Client: The surface my antibody Fv covers spans helices, strands and connecting loops on a winged helix-turn-helix domain-containing protein from Gammaproteobacteria.

The target is: ITLPRAAYEMLVAFVTNPGEILSRERLLRMLSARRVDNPDLRTVDVLIRRLRHKLRADLLVTQHGEGYFLAADVY

The starting binder is: VH: QVQLVQSGAEVKKPGSSVKVSCKASGGTLRGYSVSWVRQAPGQGLEWMGGIAVIASRTNYAQKFQGRVTITADESSAYMELSSLRSEDTAVYYCATVPIDTDAEAFDYWGQGTLVTVSS VL: DIQMTQSPSTLSASVGDRVTITCRASQNVYDILAWYQQKPGKAPNLLIYKADDLYTGVPSRFSGSGSGTEFTLTISSLQPDDLATYYCQQGYRGTTFGQGTKVEVK

Here is the predicted structure of the unmutated complex.
């Protein structure tokens, strides 16, 4: 699967933190730390949508009001 | 399209517990998080907690932590509230958020269940 | 917790009037903001999500705007069917609703 660098880095965050909820704020801080072109929350949402499109839609689960996590049966 | 049908009204005494059910009709809850939202008479909406059904993963509002338990399977969700007080008198709604959303908005709602707590 | 404050608490307007309801967040919620309509004795219905996206089947006279900490629901031409209480809700961190705005039609 081919991914833009920012989407790949986000996937790595989920894979290295299996089952953990990663908040939008935490994901945004990650992107900012890597000096992605002036990211904001919409960048996070776009990258999540891109990952869902490239993988499976139910792979990255939204925990309402908390963030996203990788479903247990994936890793 | 899923329809959410809740269990009937209940009258409870202080100190007891109530368990409200929310059944999916015409679909499955696997694609959703189910939240419970209550509304006291004449008051606004208050989120209590929810469950990401596919993973059986819950989160609760701090106010209800320790008193509320939310469970679910692919066809139904349940909310149990313990140590009831008169201020728990409210209509309790179940509502869904798709698990693949970035909107965090409740698209389907049950009809509501009135729970009355009185001595 | 992120507090959501609506204004006004109650409003009364004539059919055809433009109605504006304001929702203010205590901290930045970006565009993770929804609006609901609740008619007496009924469950709430989703109107707007992501601050300005109209939910399927909602009449085009409803619109949303804003981001960050200030948001507005507008009804461009009030109809009798719009008698309801309206709530905003943030989902950025936790879930909180505004206190509601009761709209009465003269």
């Amino acid at each position: 699967i081919t991914l833009p660098r920012a989407a790949y880095e986000m996937l790595v965050a989920f894979v290295t933190n299996p089952g953990e909820i990663l908040s939008r704020e935490r994901l945004l801080r990650m992107l900012s730390a890597r000096r992605v072109d002036n990211p904001d929350l919409r960048t996070v949402d776009v990258l999540i949508r891109r990952l869902r499109h490239k993988l499976r839609a139910d792979l990255l689960v939204t925990q309402h009001g908390e963030g996203y996590f990788l479903a247990a049966d994936v890793y | 399209q899923v329809q959410l049908v809740q269990s009937g009204a209940e009258v409870k005494k202080p100190g007891s517990s109530v368990k409200v059910s929310c059944k999916a009709s015409g679909g499955t809850l696997r694609g959703y998080s189910v939240s419970w939202v209550r509304q006291a008479p004449g008051q606004g909406l208050e989120w209590m907690g929810g469950i990401a059904v596919i993973a059986s993963r819950t989160n609760y509002a701090q106010k209800f932590q320790g008193r509320v338990t939310i469970t679910a399977d692919e066809s139904s969700a349940y909310m149990e509230l313990s140590s009831l007080r008169s201020e728990d008198t409210a209509v309790y709604y179940c509502a869904t958020v798709p698990i693949d959303t970035d909107a965090e908005a409740f698209d389907y709602w049950g009809q509501g269940t009135l729970v009355t707590v009185s001595s | 917790d992120i507090q959501m404050t609506q204004s006004p608490s109650t409003l009364s307007a004539s059919v055809g009037d433009r109605v504006t309801i304001t929702c203010r967040a205590s901290q930045n919620v970006y565009d993770i903001l929804a609006w609901y309509q609740q008619k007496p004795g009924k469950a709430p219905n989703l109107l707007i999500y992501k601050a300005d996206d109209l939910y399927t089947g909602v009449p085009s006279r409803f619109s949303g705007s804003g981001s960050g900490t200030e948001f507005t629901l507008t009804i461009s031409s009030l109809q009798p069917d719009d008698l309801a209480t309206y709530y905003c809700q943030q989902g950025y961190r936790g879930t909180t609703f505004g206190q509601g705005t009761k709209v009465e039609v003269k």

Consultant: All structures and binding effects here are computed, not measured. Numbering is sequential along each chain. Binder residues are marked heavy or light, and the rest are the target's. Each step is compared with the reference, the best design so far.

Client: Does heavy R57K/D102E weaken binding?

Consultant: No, predicted binding is about unchanged, so the reference stays. Heavy K57 keeps the arginine's contacts. The longer heavy E102 retains the salt bridge to R49 and adds one to R52, yet the pair brings no clear gain.

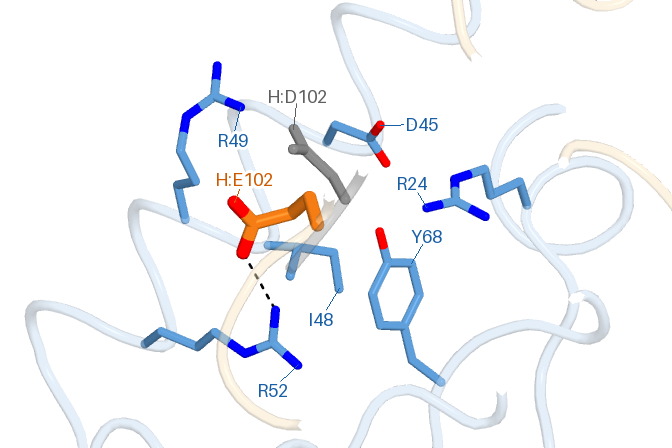
Heavy D102E near R24, D45, R49 and R52, with the old side chain gray, the new one orange and target residues blue. The close-ups each come from a single predicted structure, whose polar contacts are dashed; some don't hold up in repeat predictions, and the text doesn't count them.

Client: Would heavy D100N raise or lower binding?

Consultant: Neither, by the prediction, and it is not kept. Heavy N100 still rests against R52 but loses the backbone hydrogen bond to it. The negative charge here appears dispensable.

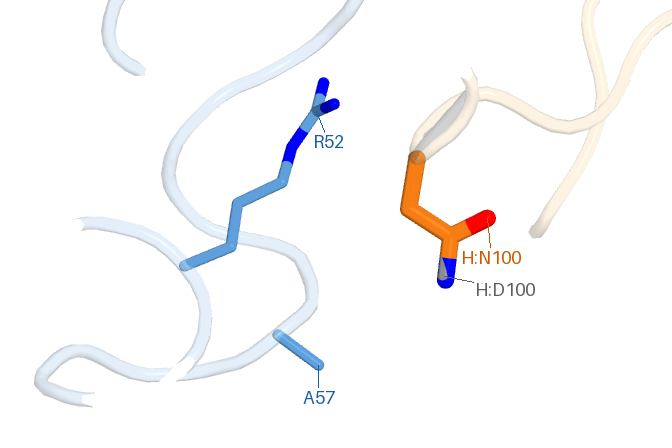
Heavy D100N beside R52 and A57.

Client: What would you expect from heavy S33N?

Consultant: Stronger predicted binding, making this the reference. Serine only grazes T62 and H64, whereas asparagine hydrogen-bonds to both backbones and packs against H64. Its longer amide probably spans a gap that the hydroxyl cannot.

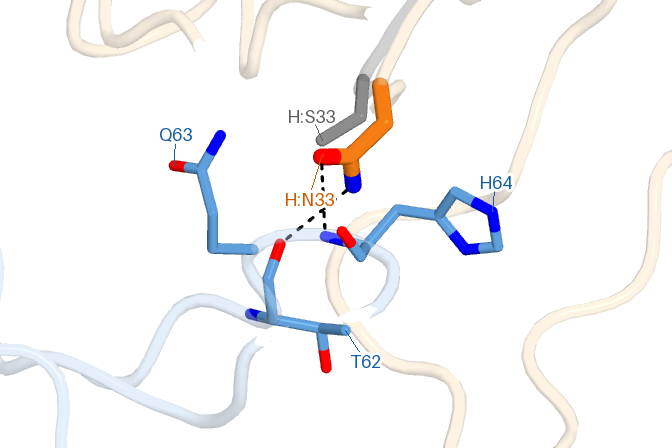
Heavy S33N beside T62, Q63 and H64.

Client: Does heavy I99E with light Y92F/R93Y/G94L make a weaker binder?

Consultant: No, a stronger one as modelled, and all four carry forward. Heavy E99 loses isoleucine's contacts with V61 and T62, and light Y93 gives up the salt bridge to E25. Light F92 and light Y30 now meet E25, while light L94 keeps the backbone bond to G65. With so much lost, the contacts do not readily explain the gain.

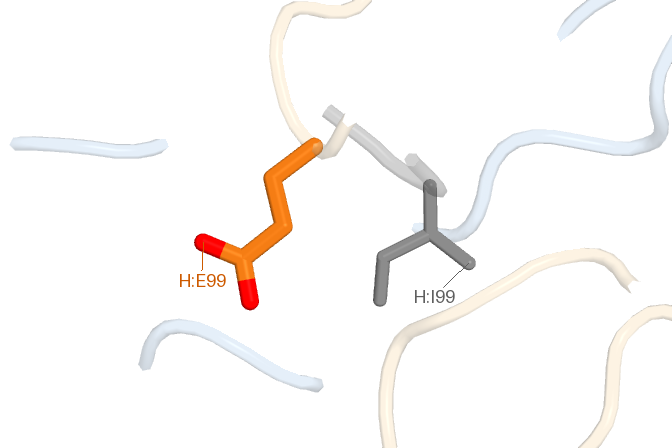
Heavy I99E, with the old binder laid onto the new pose and no target residue close enough to draw.

Client: Relative to that reference, would heavy V97T with light D53N raise or lower binding?

Consultant: Lower it, the prediction says, so both are dropped. Valine packs against H64, but the similarly sized, polar threonine hardly meets it. Light 53 has no steady contact either way, which suggests, without isolating it, a need for nonpolar packing at heavy 97.

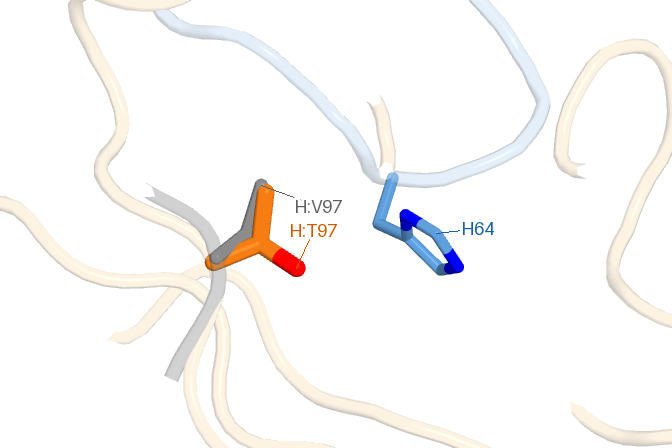
Heavy V97T beside H64.

Client: What should light I32N/Y93M do?

Consultant: I expect weaker binding, and the reference stands. Light N32 loses isoleucine's packing against R24 and L41, and light Y30 lets go of E25. Light 93 only brushes G65 before and after, so the lost hydrophobic contact at light 32 is the likelier cause.

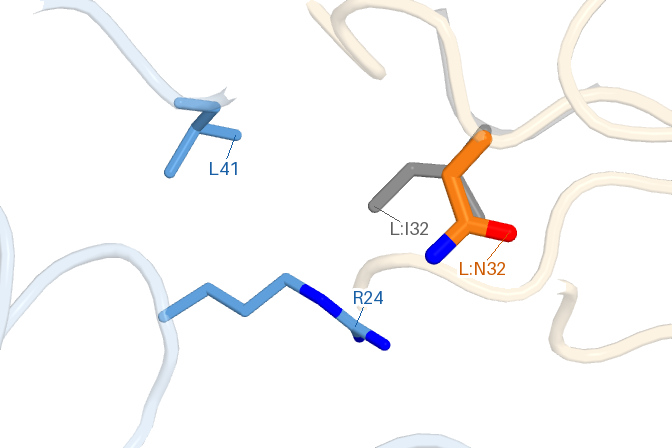
Light I32N beside R24 and L41.

Client: Does heavy A103R weaken binding?

Consultant: No, computed binding is much the same, and alanine stays. Neither side chain holds a contact with the target, so the added charge apparently finds no partner.

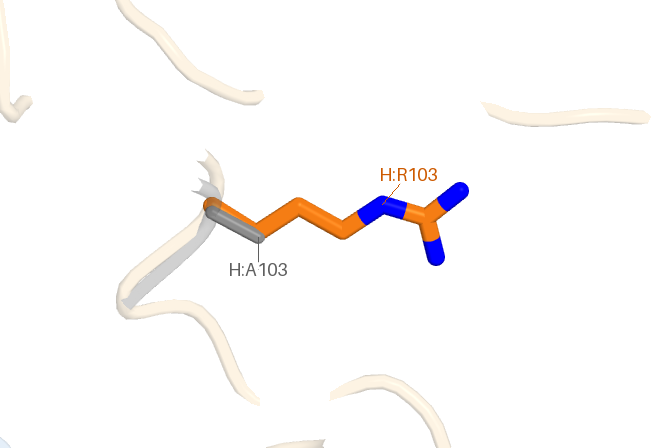
Heavy A103R, with no target residue near enough to draw.

Client: Would heavy I54V/F106M move binding up or down?

Consultant: Neither is predicted, so the reference holds. Heavy V54 keeps D58 but loses V61, and heavy M106 largely gives up the ring's contact with H64. Some trimming of these hydrophobic side chains seems tolerated.

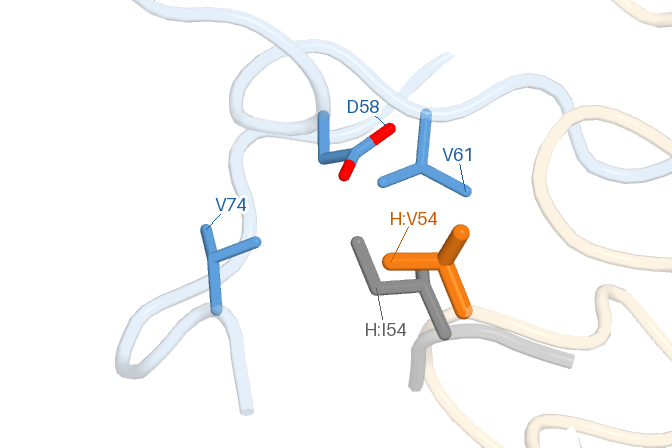
Heavy I54V near D58, V61 and V74.

Client: What, if anything, would heavy R57E do?

Consultant: Greatly weaken predicted binding, so it is discarded. Arginine hydrogen-bonds to the G19 backbone and lies across I21, Q63 and F69. With glutamate, no reliable complex emerges. Since lysine is tolerated in the first step, this site probably suits a long, positive side chain.

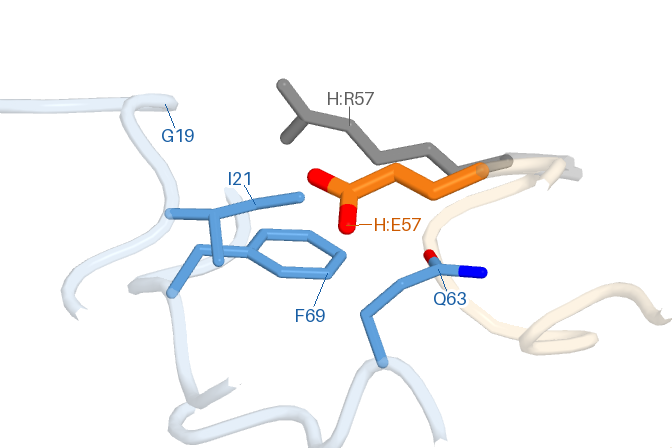
Heavy R57E laid onto the earlier design's pose, near G19, I21, Q63 and F69.

Client: Does heavy A52H with light Y30M make a weaker binder?

Consultant: Yes, far weaker as modelled, and neither is kept. Heavy H52 presses on V61 while heavy I54 loses V61 and D58, as though the larger residue displaces its neighbour. Light M30 trades its hydrogen bond to E25 for packing against R24 and R42. Either substitution could contribute.

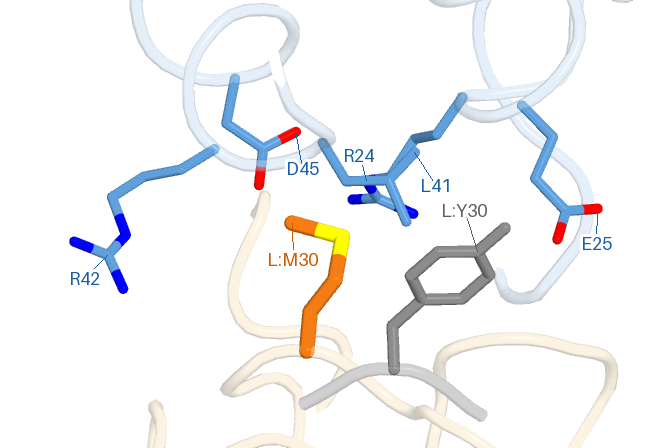
Light Y30M among R24, E25, L41, R42 and D45.

Client: Would heavy R30Y/I51Q/A52Y/A55M raise or lower binding?

Consultant: Lower it sharply, by the prediction, leaving the reference in place. The variant has no trustworthy pose. Heavy R30Y removes the charge that pairs with D58, and bulky residues replace alanines facing V61 and F69. Crowding is plausible, but the four effects cannot be separated.

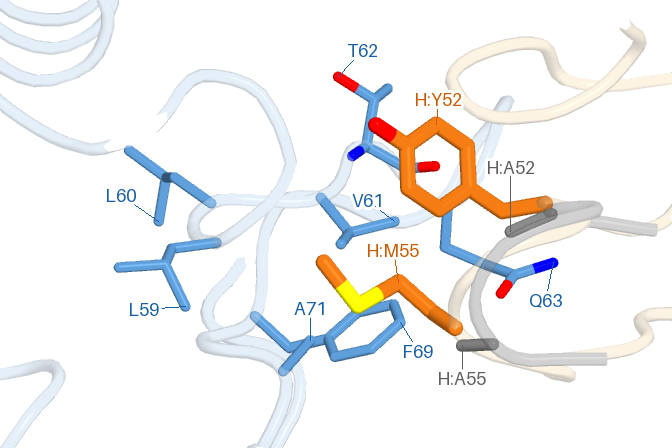
Heavy A52Y/A55M laid onto the earlier design's pose, near V61, T62, Q63 and F69.

Client: What do you expect of light Y93N?

Consultant: Essentially no change in predicted binding, so tyrosine stays. Both residues merely skim G65, and a new contact between light L94 and E66 brings no evident benefit.

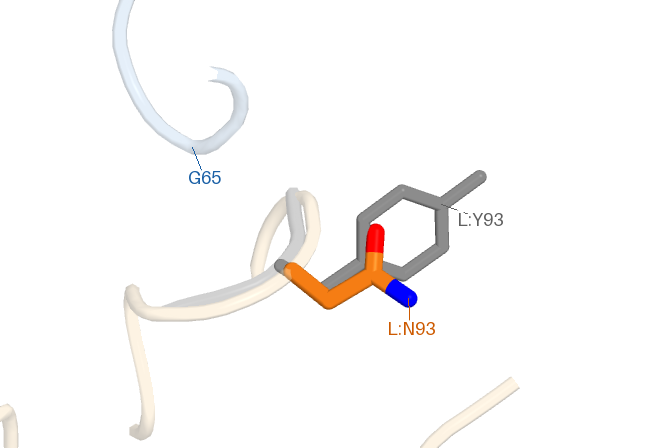
Light Y93N beside G65.

Client: Does heavy R57K/E99Q/D102N/E104I weaken binding?

Consultant: Yes, it is predicted weaker and is set aside. Heavy N102 loses the salt bridge to R49, and heavy I104 loses the one to R24 along with hydrogen bonds to H64 and G65. Heavy K57 misses G19, though heavy Q99 gains bonds to R52 and T62. Removing acids that face arginines is a likely cost.

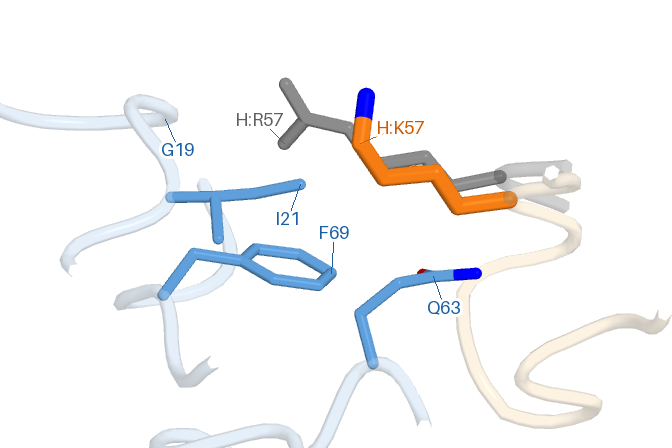
Heavy R57K near G19, I21, Q63 and F69.

Client: Would heavy S56G with light Y30S raise or lower binding?

Consultant: Raise it, as computed, and this becomes the reference. Light S30 keeps L41 but releases E25, and heavy 56 has no steady contact in either form. Elsewhere, the backbones of heavy E99 and heavy T101 gain bonds to T62, and that of heavy D102 to R24. The smaller residues may let that loop settle better, though neither earns the credit alone.

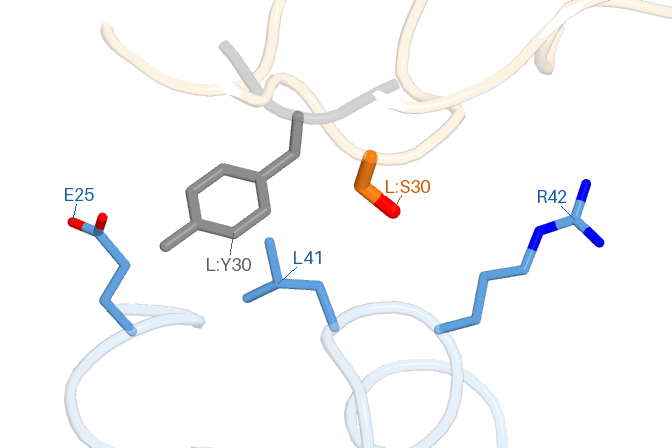
Light Y30S near E25, L41 and R42.

Client: What would heavy D102H with light F92Q do?

Consultant: I expect much weaker binding, so neither carries forward. Heavy H102 loses steady contact, including the R49 salt bridge. Backbone bonds to T62 also go, as does the bridge from heavy E104 to R24. Light Q92 replaces aromatic packing with hydrogen bonds to R24 and E25, apparently without compensating.

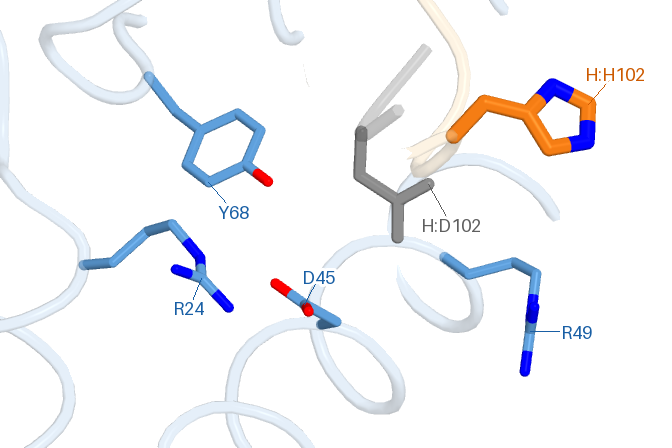
Heavy D102H near R24, D45, R49 and Y68.

Client: Does heavy I54V/V97R make a weaker binder?

Consultant: Yes, a far weaker one in the prediction, and the reference is unchanged. No dependable pose remains to inspect. Heavy I54V is tolerated in an earlier pair, so suspicion falls on putting a long, charged arginine where valine sits against H64.

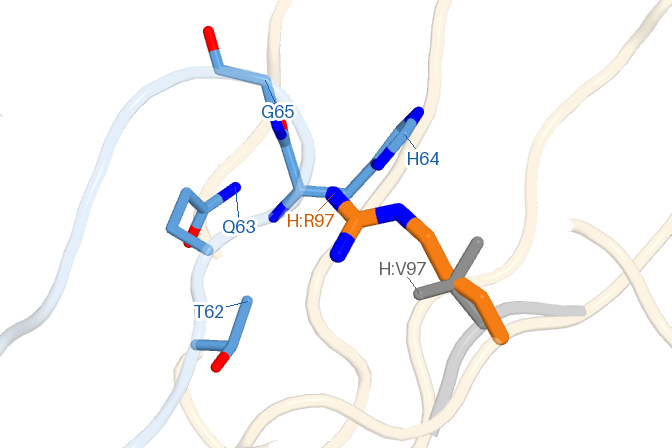
Heavy V97R laid onto the earlier design's pose, near T62, Q63, H64 and G65.

Client: Would heavy N33Y with light I32V/G91A/F92H raise or lower binding?

Consultant: Lower it greatly, as modelled, so all are dropped. The binder cannot be placed with confidence. Tyrosine removes the amide that bonds to the T62 and H64 backbones, while the light substitutions alter residues around R24. Any of these could matter.

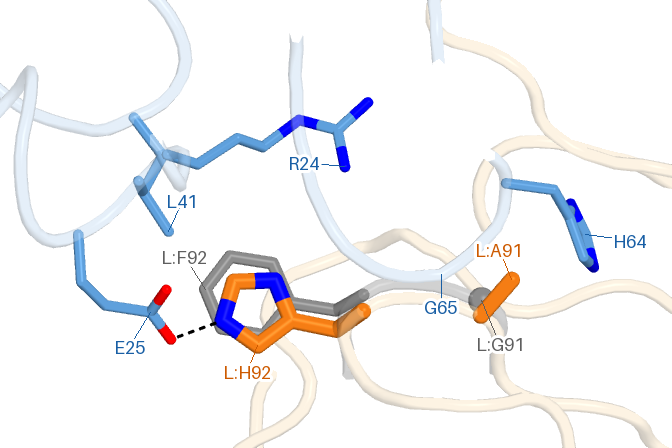
Light G91A/F92H near R24, E25, L41, H64 and G65.

Client: What would you expect from heavy V97I/D102E?

Consultant: Stronger predicted binding, and both are kept. Heavy I97 maintains nonpolar contact with H64. Heavy E102 bridges to both R49 and R52 and packs against I48, and its charge no longer sits close to that of D45. Heavy T101 gains a backbone bond to R52. Heavy D102E gives no net gain in the first step, so its partner substitution or the intervening changes may matter.

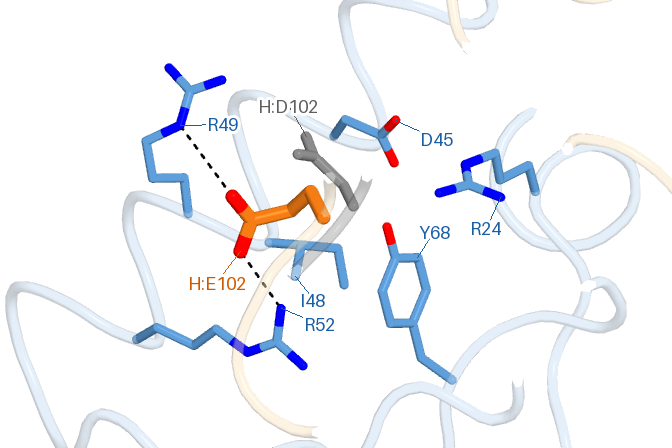
Heavy D102E among R24, D45, I48, R49, R52 and Y68.

Client: Which design is best overall?

Consultant: This last one, which has a confidently modelled interface and is predicted to bind far better than the start. It carries heavy S33N/S56G/V97I/I99E/D102E and light Y30S/Y92F/R93Y/G94L.

Its sequence is: VH: QVQLVQSGAEVKKPGSSVKVSCKASGGTLRGYNVSWVRQAPGQGLEWMGGIAVIAGRTNYAQKFQGRVTITADESSAYMELSSLRSEDTAVYYCATIPEDTEAEAFDYWGQGTLVTVSS VL: DIQMTQSPSTLSASVGDRVTITCRASQNVSDILAWYQQKPGKAPNLLIYKADDLYTGVPSRFSGSGSGTEFTLTISSLQPDDLATYYCQQGFYLTTFGQGTKVEVK

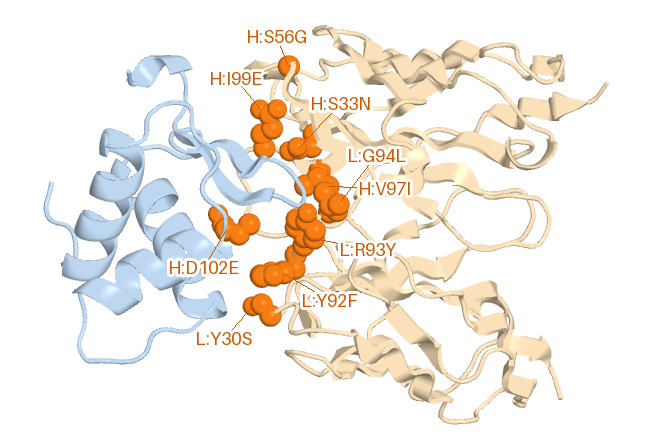
The whole final complex, with the target pale blue, the binder pale orange and side chains that differ from the start as orange spheres.

Client: So what does this target want from a binder?

Consultant: The predictions favor a close fit along T62 to G65. That means asparagine at heavy 33 to bond with the target backbone, the only gain traced to a single substitution, and a branched, nonpolar residue at heavy 97 against H64. They also favor acids at heavy 102 and heavy 104, facing R49, R52 and R24, and a long, positive residue at heavy 57 across F69. Hydrophobic residues at light 32 and light 92 appear to suit the patch around R24 and L41, while heavy 100, heavy 103 and light 93 look more forgiving.

The clearest thing to avoid is an acid at heavy 57. On the less certain evidence of combined substitutions, the predictions also disfavor bulky rings at heavy 33 or heavy 52, polar or charged residues at heavy 97, and removing the acids at heavy 102 and heavy 104.